Client: The target is methylated-DNA--[protein]-cysteine S-methyltransferase from Veillonellaceae.

Target sequence: MYYWTSYASPLGEMTLAATDTLLLGVWFVGQKHYFGTYKQEDFQVGANAVLQKGVRWLDDYFSGRQPGPWQVPINPAGTMFRRRVWQTLCQIPYGRTQTYAGLADLLQNATGTVVSPQAVGAAVGCNPLAIIIPCHRVIGTGGALGGYAAGTERKRRLLYSEGVDARRLK

Starting minibinder sequence: MLKLFKEVFLSSEDLEEFYEFVLDFYEKYGEEELDKVFEDVPDEDIYIYMNVKSFISWYKRERRRR

Backbone model:
């Protein structure tokens, strides 16, 4: 059985979606790729233990604590390549950033295959677990924000809340 | 060994037992051996590895801060 619930965040309304045991998605309402490959009407409005863990995670994050993505059982749907990108994103610490090229290098070192920053950027944009999989921590060279599925203003505010120096972002 | 990681993951209600198991493995055999456990993981189970790598990344960071 699949469930969704709402969450009122400081950056706008969010939706969490889960099975009985696995968190499938976290989105800002109105963002790109909302519900990903799922249809929201296939989910019931409700609560379960996984959704409660996701809500707790967001409460901790927005209160200034540094919860890690490992604290909720996540299962983001995507191709093998997308899942590898998202796995690598989960290793970027709170308050730190990585470039698209840096991620490509990390993936190349891990897989032994050539990885383009463009392919990485496309996968980063399809992240179905806003904040928990920290795609907001990926920026361009020289501090360029790049894109964000929920809008670049939210990306900037997330980074500021994590203590990223505003002078580095442009 | 993949079967055992999956069994412990699915049987852990709050993930605490799973991460105690993961940590015991990591301390004994290291990250390279841990990565080998998941080398041929089926697509449907790769999320378990995502949770494992996220935890180990956090653990390494916390250990460095101590």
């Amino acid at each position: 059985m699949y469930y969704w619930t709402s969450y009122a965040s400081p950056l706008g309304e969010m939706t969490l979606a889960a099975t009985d045991t696995l968190l499938l998605g976290v989105w800002f309402v109105g963002q790109k790729h909302y519900f990903g490959t799922y249809k929201q009407e296939d989910f019931q409005v409700g609560a379960n233990a996984v959704l409660q863990k996701g809500v707790r995670w967001l409460d901790d994050y927005f209160s200034g604590r540094q919860p890690g993505p490992w604290q909720v059982p996540i299962n983001p749907a995507g191709t093998m390549f997308r899942r590898r990108v998202w796995q690598t994103l989960c290793q970027i610490p709170y308050g730190r950033t990585q470039t698209y090229a840096g991620l490509a290098d990390l993936l190349q070192n891990a897989t032994g295959t050539v990885v383009s920053p463009q392919a990485v950027g496309a996968a980063v944009g399809c992240n179905p677990l806003a904040i928990i999989i920290p795609c907001h921590r990926v920026i361009g060279t020289g501090g360029a924000l790049g894109g964000y599925a929920a809008g670049t203003e939210r990306k900037r505010r997330l980074l500021y809340s994590e203590g990223v120096d505003a002078r580095r972002l442009k | 060994m993949l079967k055992l990681f999956k069994e412990v993951f699915l049987s852990s209600e709050d993930l605490e037992e799973f991460y105690e198991f993961v940590l015991d493995f990591y301390e004994k055999y290291g990250e390279e051996e841990l990565d080998k456990v998941f080398e041929d993981v089926p697509d449907e189970d790769i999320y378990i590895y995502m949770n494992v790598k996220s935890f180990i990344s956090w653990y390494k960071r916390e250990r460095r801060r101590r």

Consultant: Every gain, loss or tie in binding discussed here, like every structure, is computed rather than measured.

Client: The first round is D14H, in a binder loop where D14 only grazes the target's K53. Is the variant predicted to hold on more tightly?

Consultant: Seemingly not; its grip stays similar. H14 makes no lasting contact with the target, so this position probably contributes little. The starting design stays.

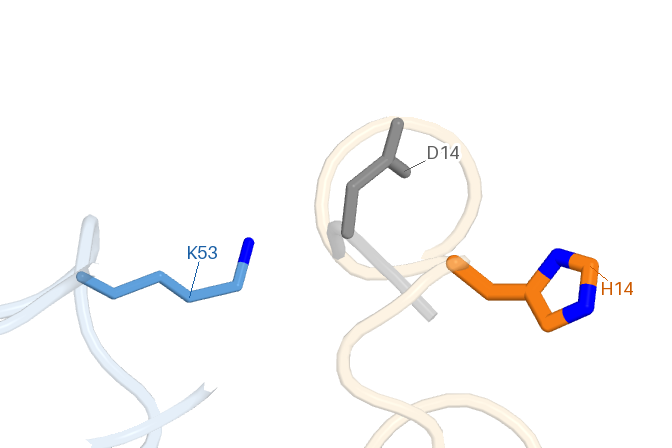
D14H near target K53, with the old side chain in gray, the new one in orange and target residues in blue. These views use one predicted model apiece and draw its polar contacts as dashes; some don't hold up in repeat predictions, and the text doesn't count them.

Client: In the binder's fourth helix, S54 rests against target W70 and hydrogen-bonds to its backbone. True or false: S54N is predicted to bind less tightly than the start.

Consultant: False; predicted binding is tighter, making this the best design so far. N54 touches target P69, W70 and C90. Binder S57 gains a hydrogen bond to target Q91, while binder R61 leaves target P93. The slightly longer asparagine probably fills the space better.

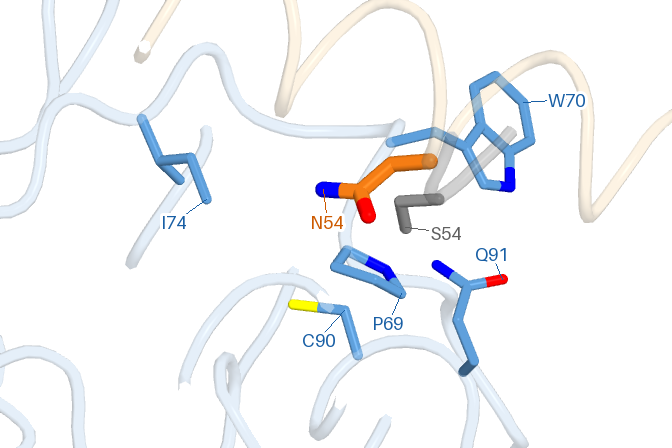
S54N among target P69, W70, I74, C90 and Q91.

Client: D43E/Y47H/N54S changes the same helix. The backbone of D43 hydrogen-bonds to target R83, Y47 lies against target L22 and N75, and N54 meets target P69, W70 and C90. Would this bind less well than the best design so far?

Consultant: No, about as well, by prediction, so it is not kept. E43 adds contact with target M80 and a salt bridge to R83, H47 keeps the tyrosine's partners, and S54 touches only W70. The salt bridge may offset the loss of asparagine.

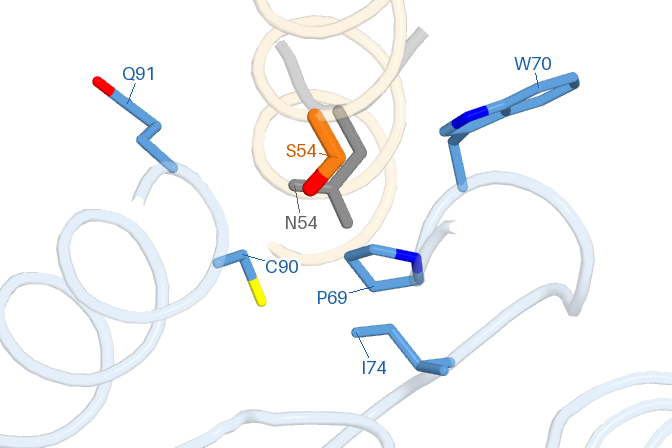
N54S with target P69, W70, I74, C90 and Q91.

Client: Does Y47R, replacing the ring against target L22 and N75, reduce affinity?

Consultant: Yes, predicted affinity falls sharply. The binder cannot be placed reliably, so there are no new contacts to interpret. A flexible, charged arginine may be a poor substitute for a flat ring beside leucine.

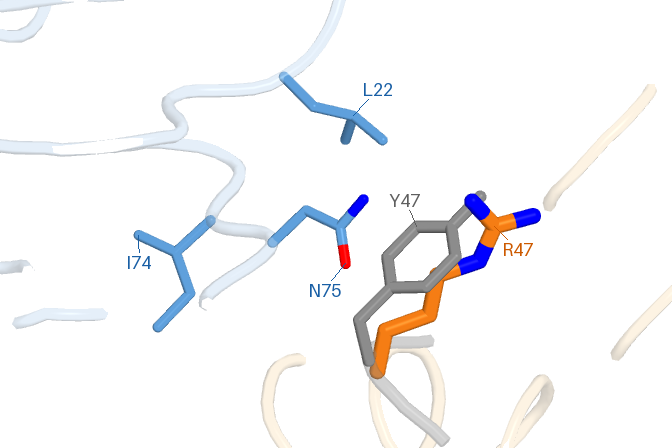
Y47R beside target L22, I74 and N75.

Client: N54W puts tryptophan where asparagine meets target P69, W70 and C90. Does it hold on more tightly?

Consultant: Seemingly not; its modelled grip loosens, and N54 stays. W54 keeps target P69 and C90 and reaches target W57, I74 and I132, but loses W70. Contacts also shift along the helix, with binder S57 losing its bond to target Q91. The bulky ring may be displacing the helix despite its wider reach.

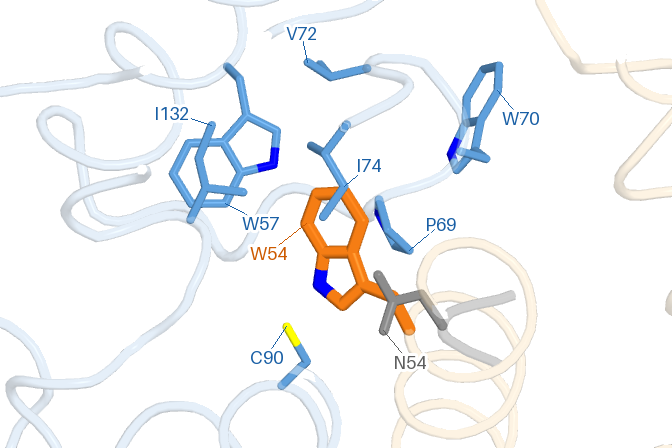
N54W among target W57, P69, W70, V72, I74, C90 and I132.

Client: Y47L swaps the tyrosine against target L22 and N75 for leucine. True or false: it binds less tightly than the best design so far.

Consultant: True, predicted binding is far weaker, and no dependable bound arrangement emerges. Since leucine fares poorly just as arginine does, I infer that hydrophobicity alone is insufficient and the ring's shape matters.

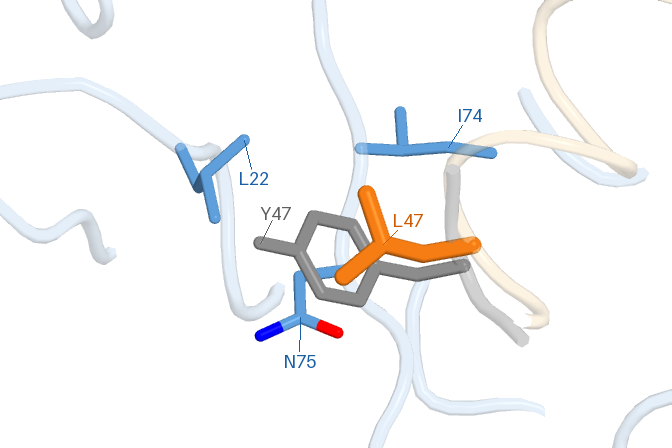
Y47L beside target L22, I74 and N75.

Client: In I46F/S57Y, both on the fourth helix, the old I46 leans on target M80 and R83, and S57 hydrogen-bonds to target Q91. Would the variant bind less well?

Consultant: No, it is expected to bind far better, and becomes the best design so far. F46 extends to target R84, while Y57 lies against Q91 and bonds to its backbone. A phenyl ring plausibly suits methionine and the long arginine side chains, though this round cannot divide the credit between the mutations.

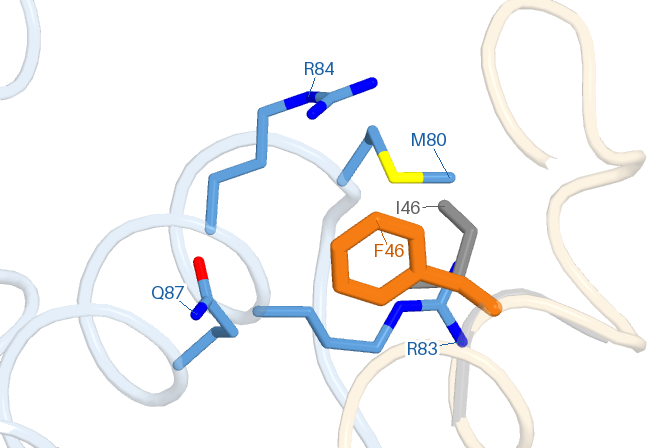
I46F with target M80, R83, R84 and Q87.

Client: Next is F46V/M50L/N54S. F46 covers target M80, R83 and R84; M50, a helical turn along, meets target P76, W86 and Q87; N54 meets target P69, W70 and C90. Does this reduce affinity?

Consultant: Yes, computed affinity drops steeply. V46 loses R84 and S54 loses P69 and C90, although L50 keeps the methionine's partners and adds target I74. The smaller side chains at 46 and 54 are plausible causes, but M50L may contribute.

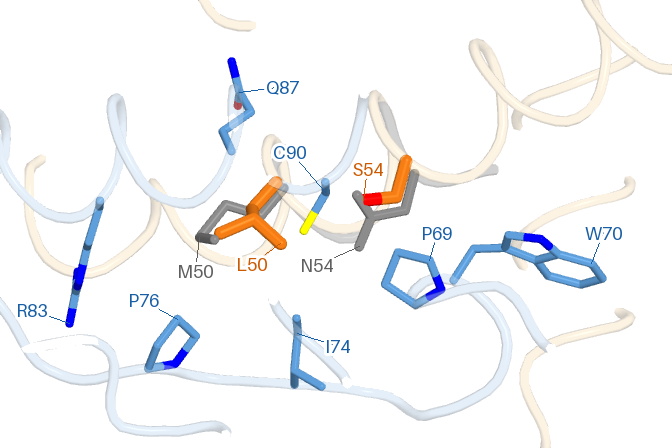
M50L and N54S with target P69, W70, I74, P76, R83, Q87 and C90.

Client: Binder N51, also in the fourth helix, hydrogen-bonds to the backbone of target I74. Does the N51L variant hold on more tightly?

Consultant: Seemingly not; its predicted grip is similar, so N51 stays. L51 trades that bond for contact with target P73, and binder M50 leaves target W86. The new nonpolar contact may roughly repay the losses.

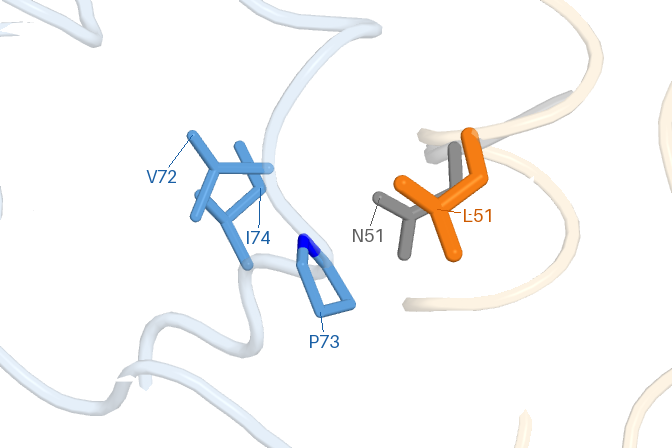
N51L near target V72, P73 and I74.

Client: D14S/Y47H replaces a loop aspartate with no stable target partner and the tyrosine against target L22 and N75. True or false: it binds less tightly.

Consultant: False; modelled binding is roughly equal, and neither mutation is kept. S14 has no stable partner either, while H47 retains L22 and N75. That supports the idea that position 47 needs a flat aromatic ring, though not necessarily tyrosine.

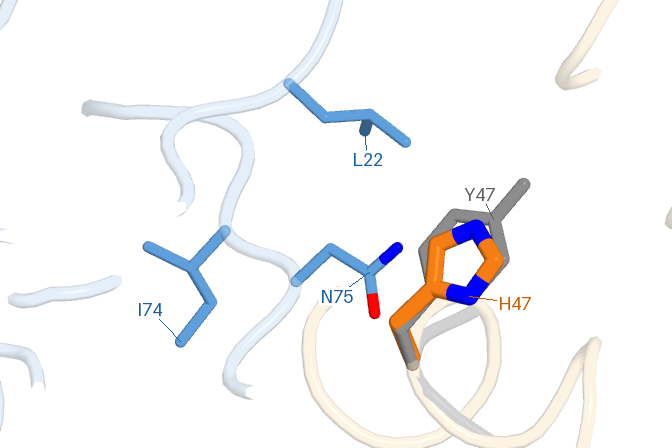
Y47H beside target L22, I74 and N75.

Client: Binder D43 now touches target M80, besides bonding through its own backbone to target R83. Would D43L bind less well?

Consultant: No, it is predicted to bind better, and becomes the best design so far. L43 keeps both interactions and also rests against R83. Binder F46 gains target Q87, and binder M50 exchanges target W86 for I74 and R83. Leucine probably extends the nonpolar patch over M80, while the backbone bond needs no particular side chain.

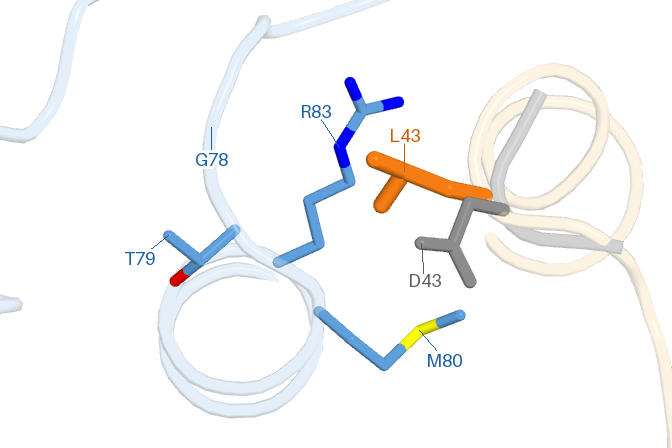
D43L with target G78, T79, M80 and R83.

Client: L43E/N54S replaces that leucine on target M80 and R83, and the asparagine on target P69, W70 and C90. Does it reduce affinity?

Consultant: Yes, predicted affinity decreases. E43 keeps the leucine's partners, adding target T79 and a bond to the M80 backbone, but S54 again touches only W70. Losing asparagine probably hurts, and placing a charge against methionine may too; this round cannot separate them.

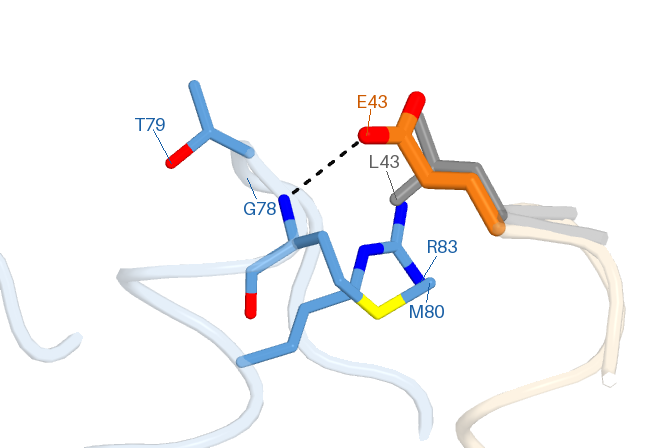
L43E with target G78, T79, M80 and R83.

Client: Now F46W/Y57F. F46 spans target M80, R83, R84 and Q87, and Y57 touches target Q91 and bonds to its backbone. Does this variant hold on more tightly?

Consultant: Seemingly not; its computed grip stays similar, and the pair is set aside. W46 covers the same residues, and F57 stays against Q91 without the bond. Position 46 apparently accepts a larger ring, and the hydroxyl at 57 looks dispensable.

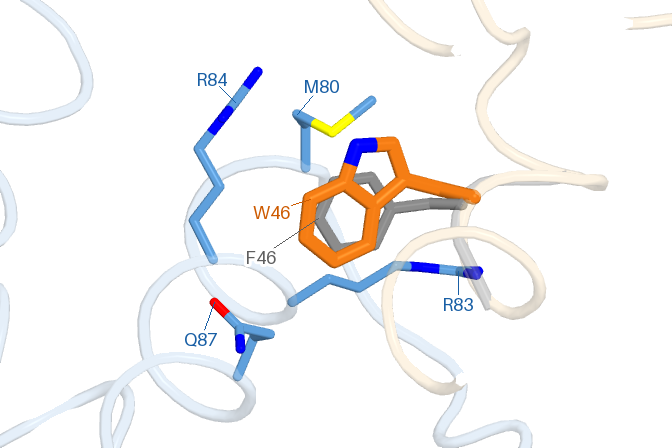
F46W with target M80, R83, R84 and Q87.

Client: L43A/F46R changes the leucine on target M80 and R83, and the phenylalanine that also reaches target R84 and Q87. True or false: it binds less tightly.

Consultant: True, predicted binding weakens. A43 keeps M80 and the backbone bond but no longer nestles against R83. R46 hydrogen-bonds to Q87, yet brings its positive charge close to R84. Repulsion and reduced nonpolar coverage could both contribute.

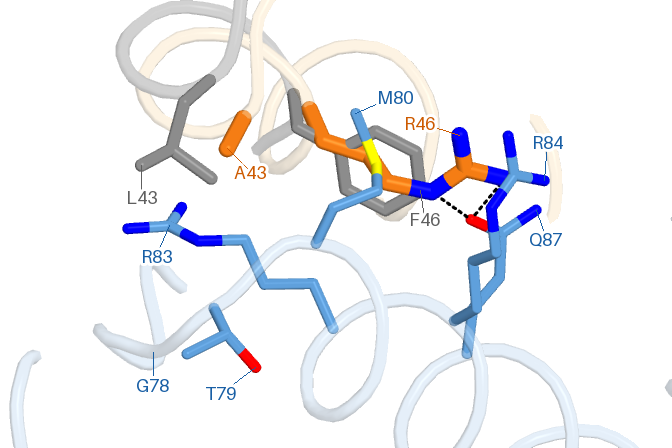
L43A and F46R with target G78, T79, M80, R83, R84 and Q87.

Client: V52A/Y57F/W58H falls within the fourth helix. V52 has no lasting target contact, Y57 touches and bonds to target Q91, and W58 lies against target W70. Would this bind less well?

Consultant: No, it is expected to bind better, and all three mutations enter the best design so far. A52 still has no partner, F57 touches target Q91 and P93, and H58 adds a hydrogen bond to W70 while staying against it. Binder M50 also regains target W86. The histidine's bond is a plausible explanation, but no variant isolates it.

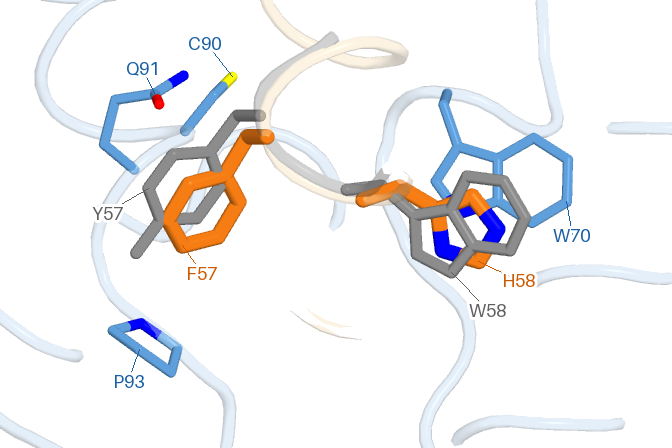
Y57F and W58H with target W70, C90, Q91 and P93.

Client: Does F46L, replacing the ring across target M80, R83, R84 and Q87, reduce affinity?

Consultant: Yes, modelled affinity decreases, so F46 stays. L46 reaches only M80 and R83, and binder F57 loses target P93. Like isoleucine and valine, leucine seems too small to span this patch.

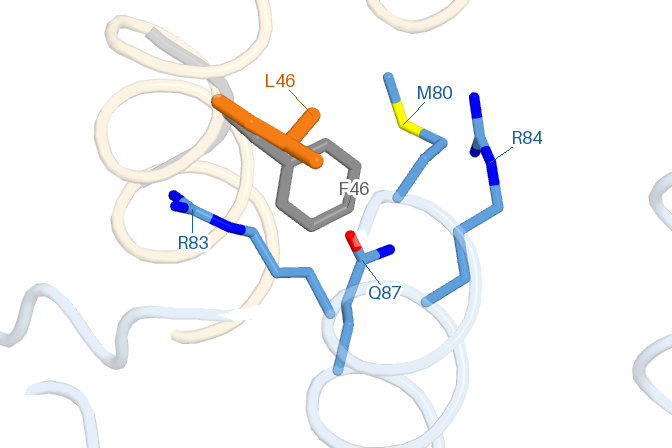
F46L with target M80, R83, R84 and Q87.

Client: Binder F57 rests on target Q91 and P93. Does the F57N variant hold on more tightly?

Consultant: Seemingly not; its predicted grip is much the same, and F57 stays. N57 merely brushes target C90 and Q91, so the contacts don't explain the tie. It does hint that the earlier I46F/S57Y gain owes more to position 46.

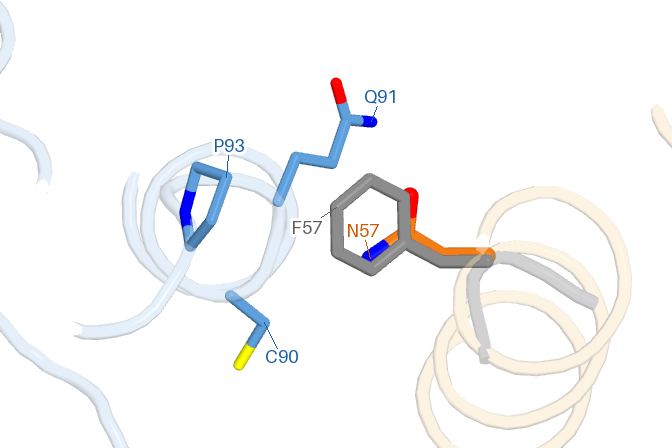
F57N near target C90, Q91 and P93.

Client: N51W replaces the asparagine bonded to the backbone of target I74. True or false: it binds less tightly than the best design so far.

Consultant: True, and the predicted loss is large. W51 keeps the bond and adds target V72 and P73, but binder F9, L15 and Y19 lose their contacts with target L22, P73 and W70, respectively. The big ring probably wedges that part of the binder away, which the smaller leucine avoids.

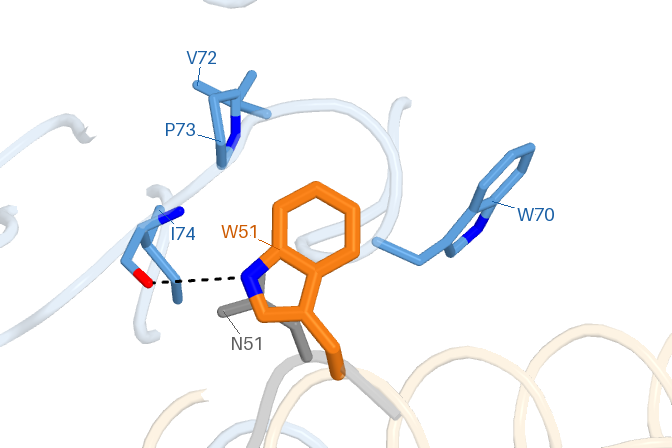
N51W among target W70, V72, P73 and I74.

Client: Binder H58 touches and hydrogen-bonds to target W70. Would H58V bind less well?

Consultant: Yes, far less well by prediction, with no trustworthy placement on the target. Tryptophan and histidine both offer W70 a ring, which a short, branched valine presumably cannot replace.

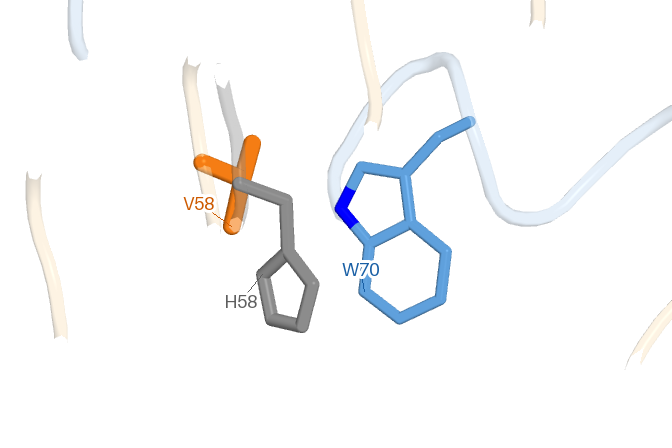
H58V beside target W70.

Client: Which design is best overall?

Consultant: The one carrying D43L/I46F/V52A/S54N/S57F/W58H, which is predicted to bind far better than the start, with a confidently modelled interface.

Final sequence: MLKLFKEVFLSSEDLEEFYEFVLDFYEKYGEEELDKVFEDVPLEDFYIYMNAKNFIFHYKRERRRR

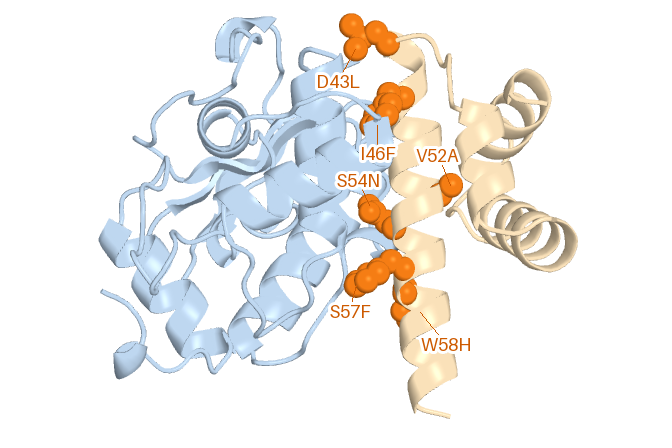
The whole final complex, with the target in pale blue, the binder in pale orange and side chains that differ from the start as orange spheres.

Client: What does this target want from a binder?

Consultant: The predictions favor an interface carried by the binder's fourth helix, supported by its F9, L15 and Y19. They favor leucine at 43 against target M80 and R83, and a large aromatic at 46 that also reaches target R84 and Q87. Rings are preferred at two more positions: tyrosine or histidine at 47, against target L22 and N75, and histidine at 58, against target W70.

Between these, moderate size seems best. Asparagine at 54 fits target P69, W70 and C90, while 51 accepts asparagine or leucine beside target P73 and I74. Binder M50 sits centrally, though it is never changed alone, and positions 14 and 57 look tolerant.

The predictions argue against tryptophan at 51 or 54, serine at 54, and giving up the rings at 46, 47 or 58. More tentatively, they favor keeping positive charge away from target R84.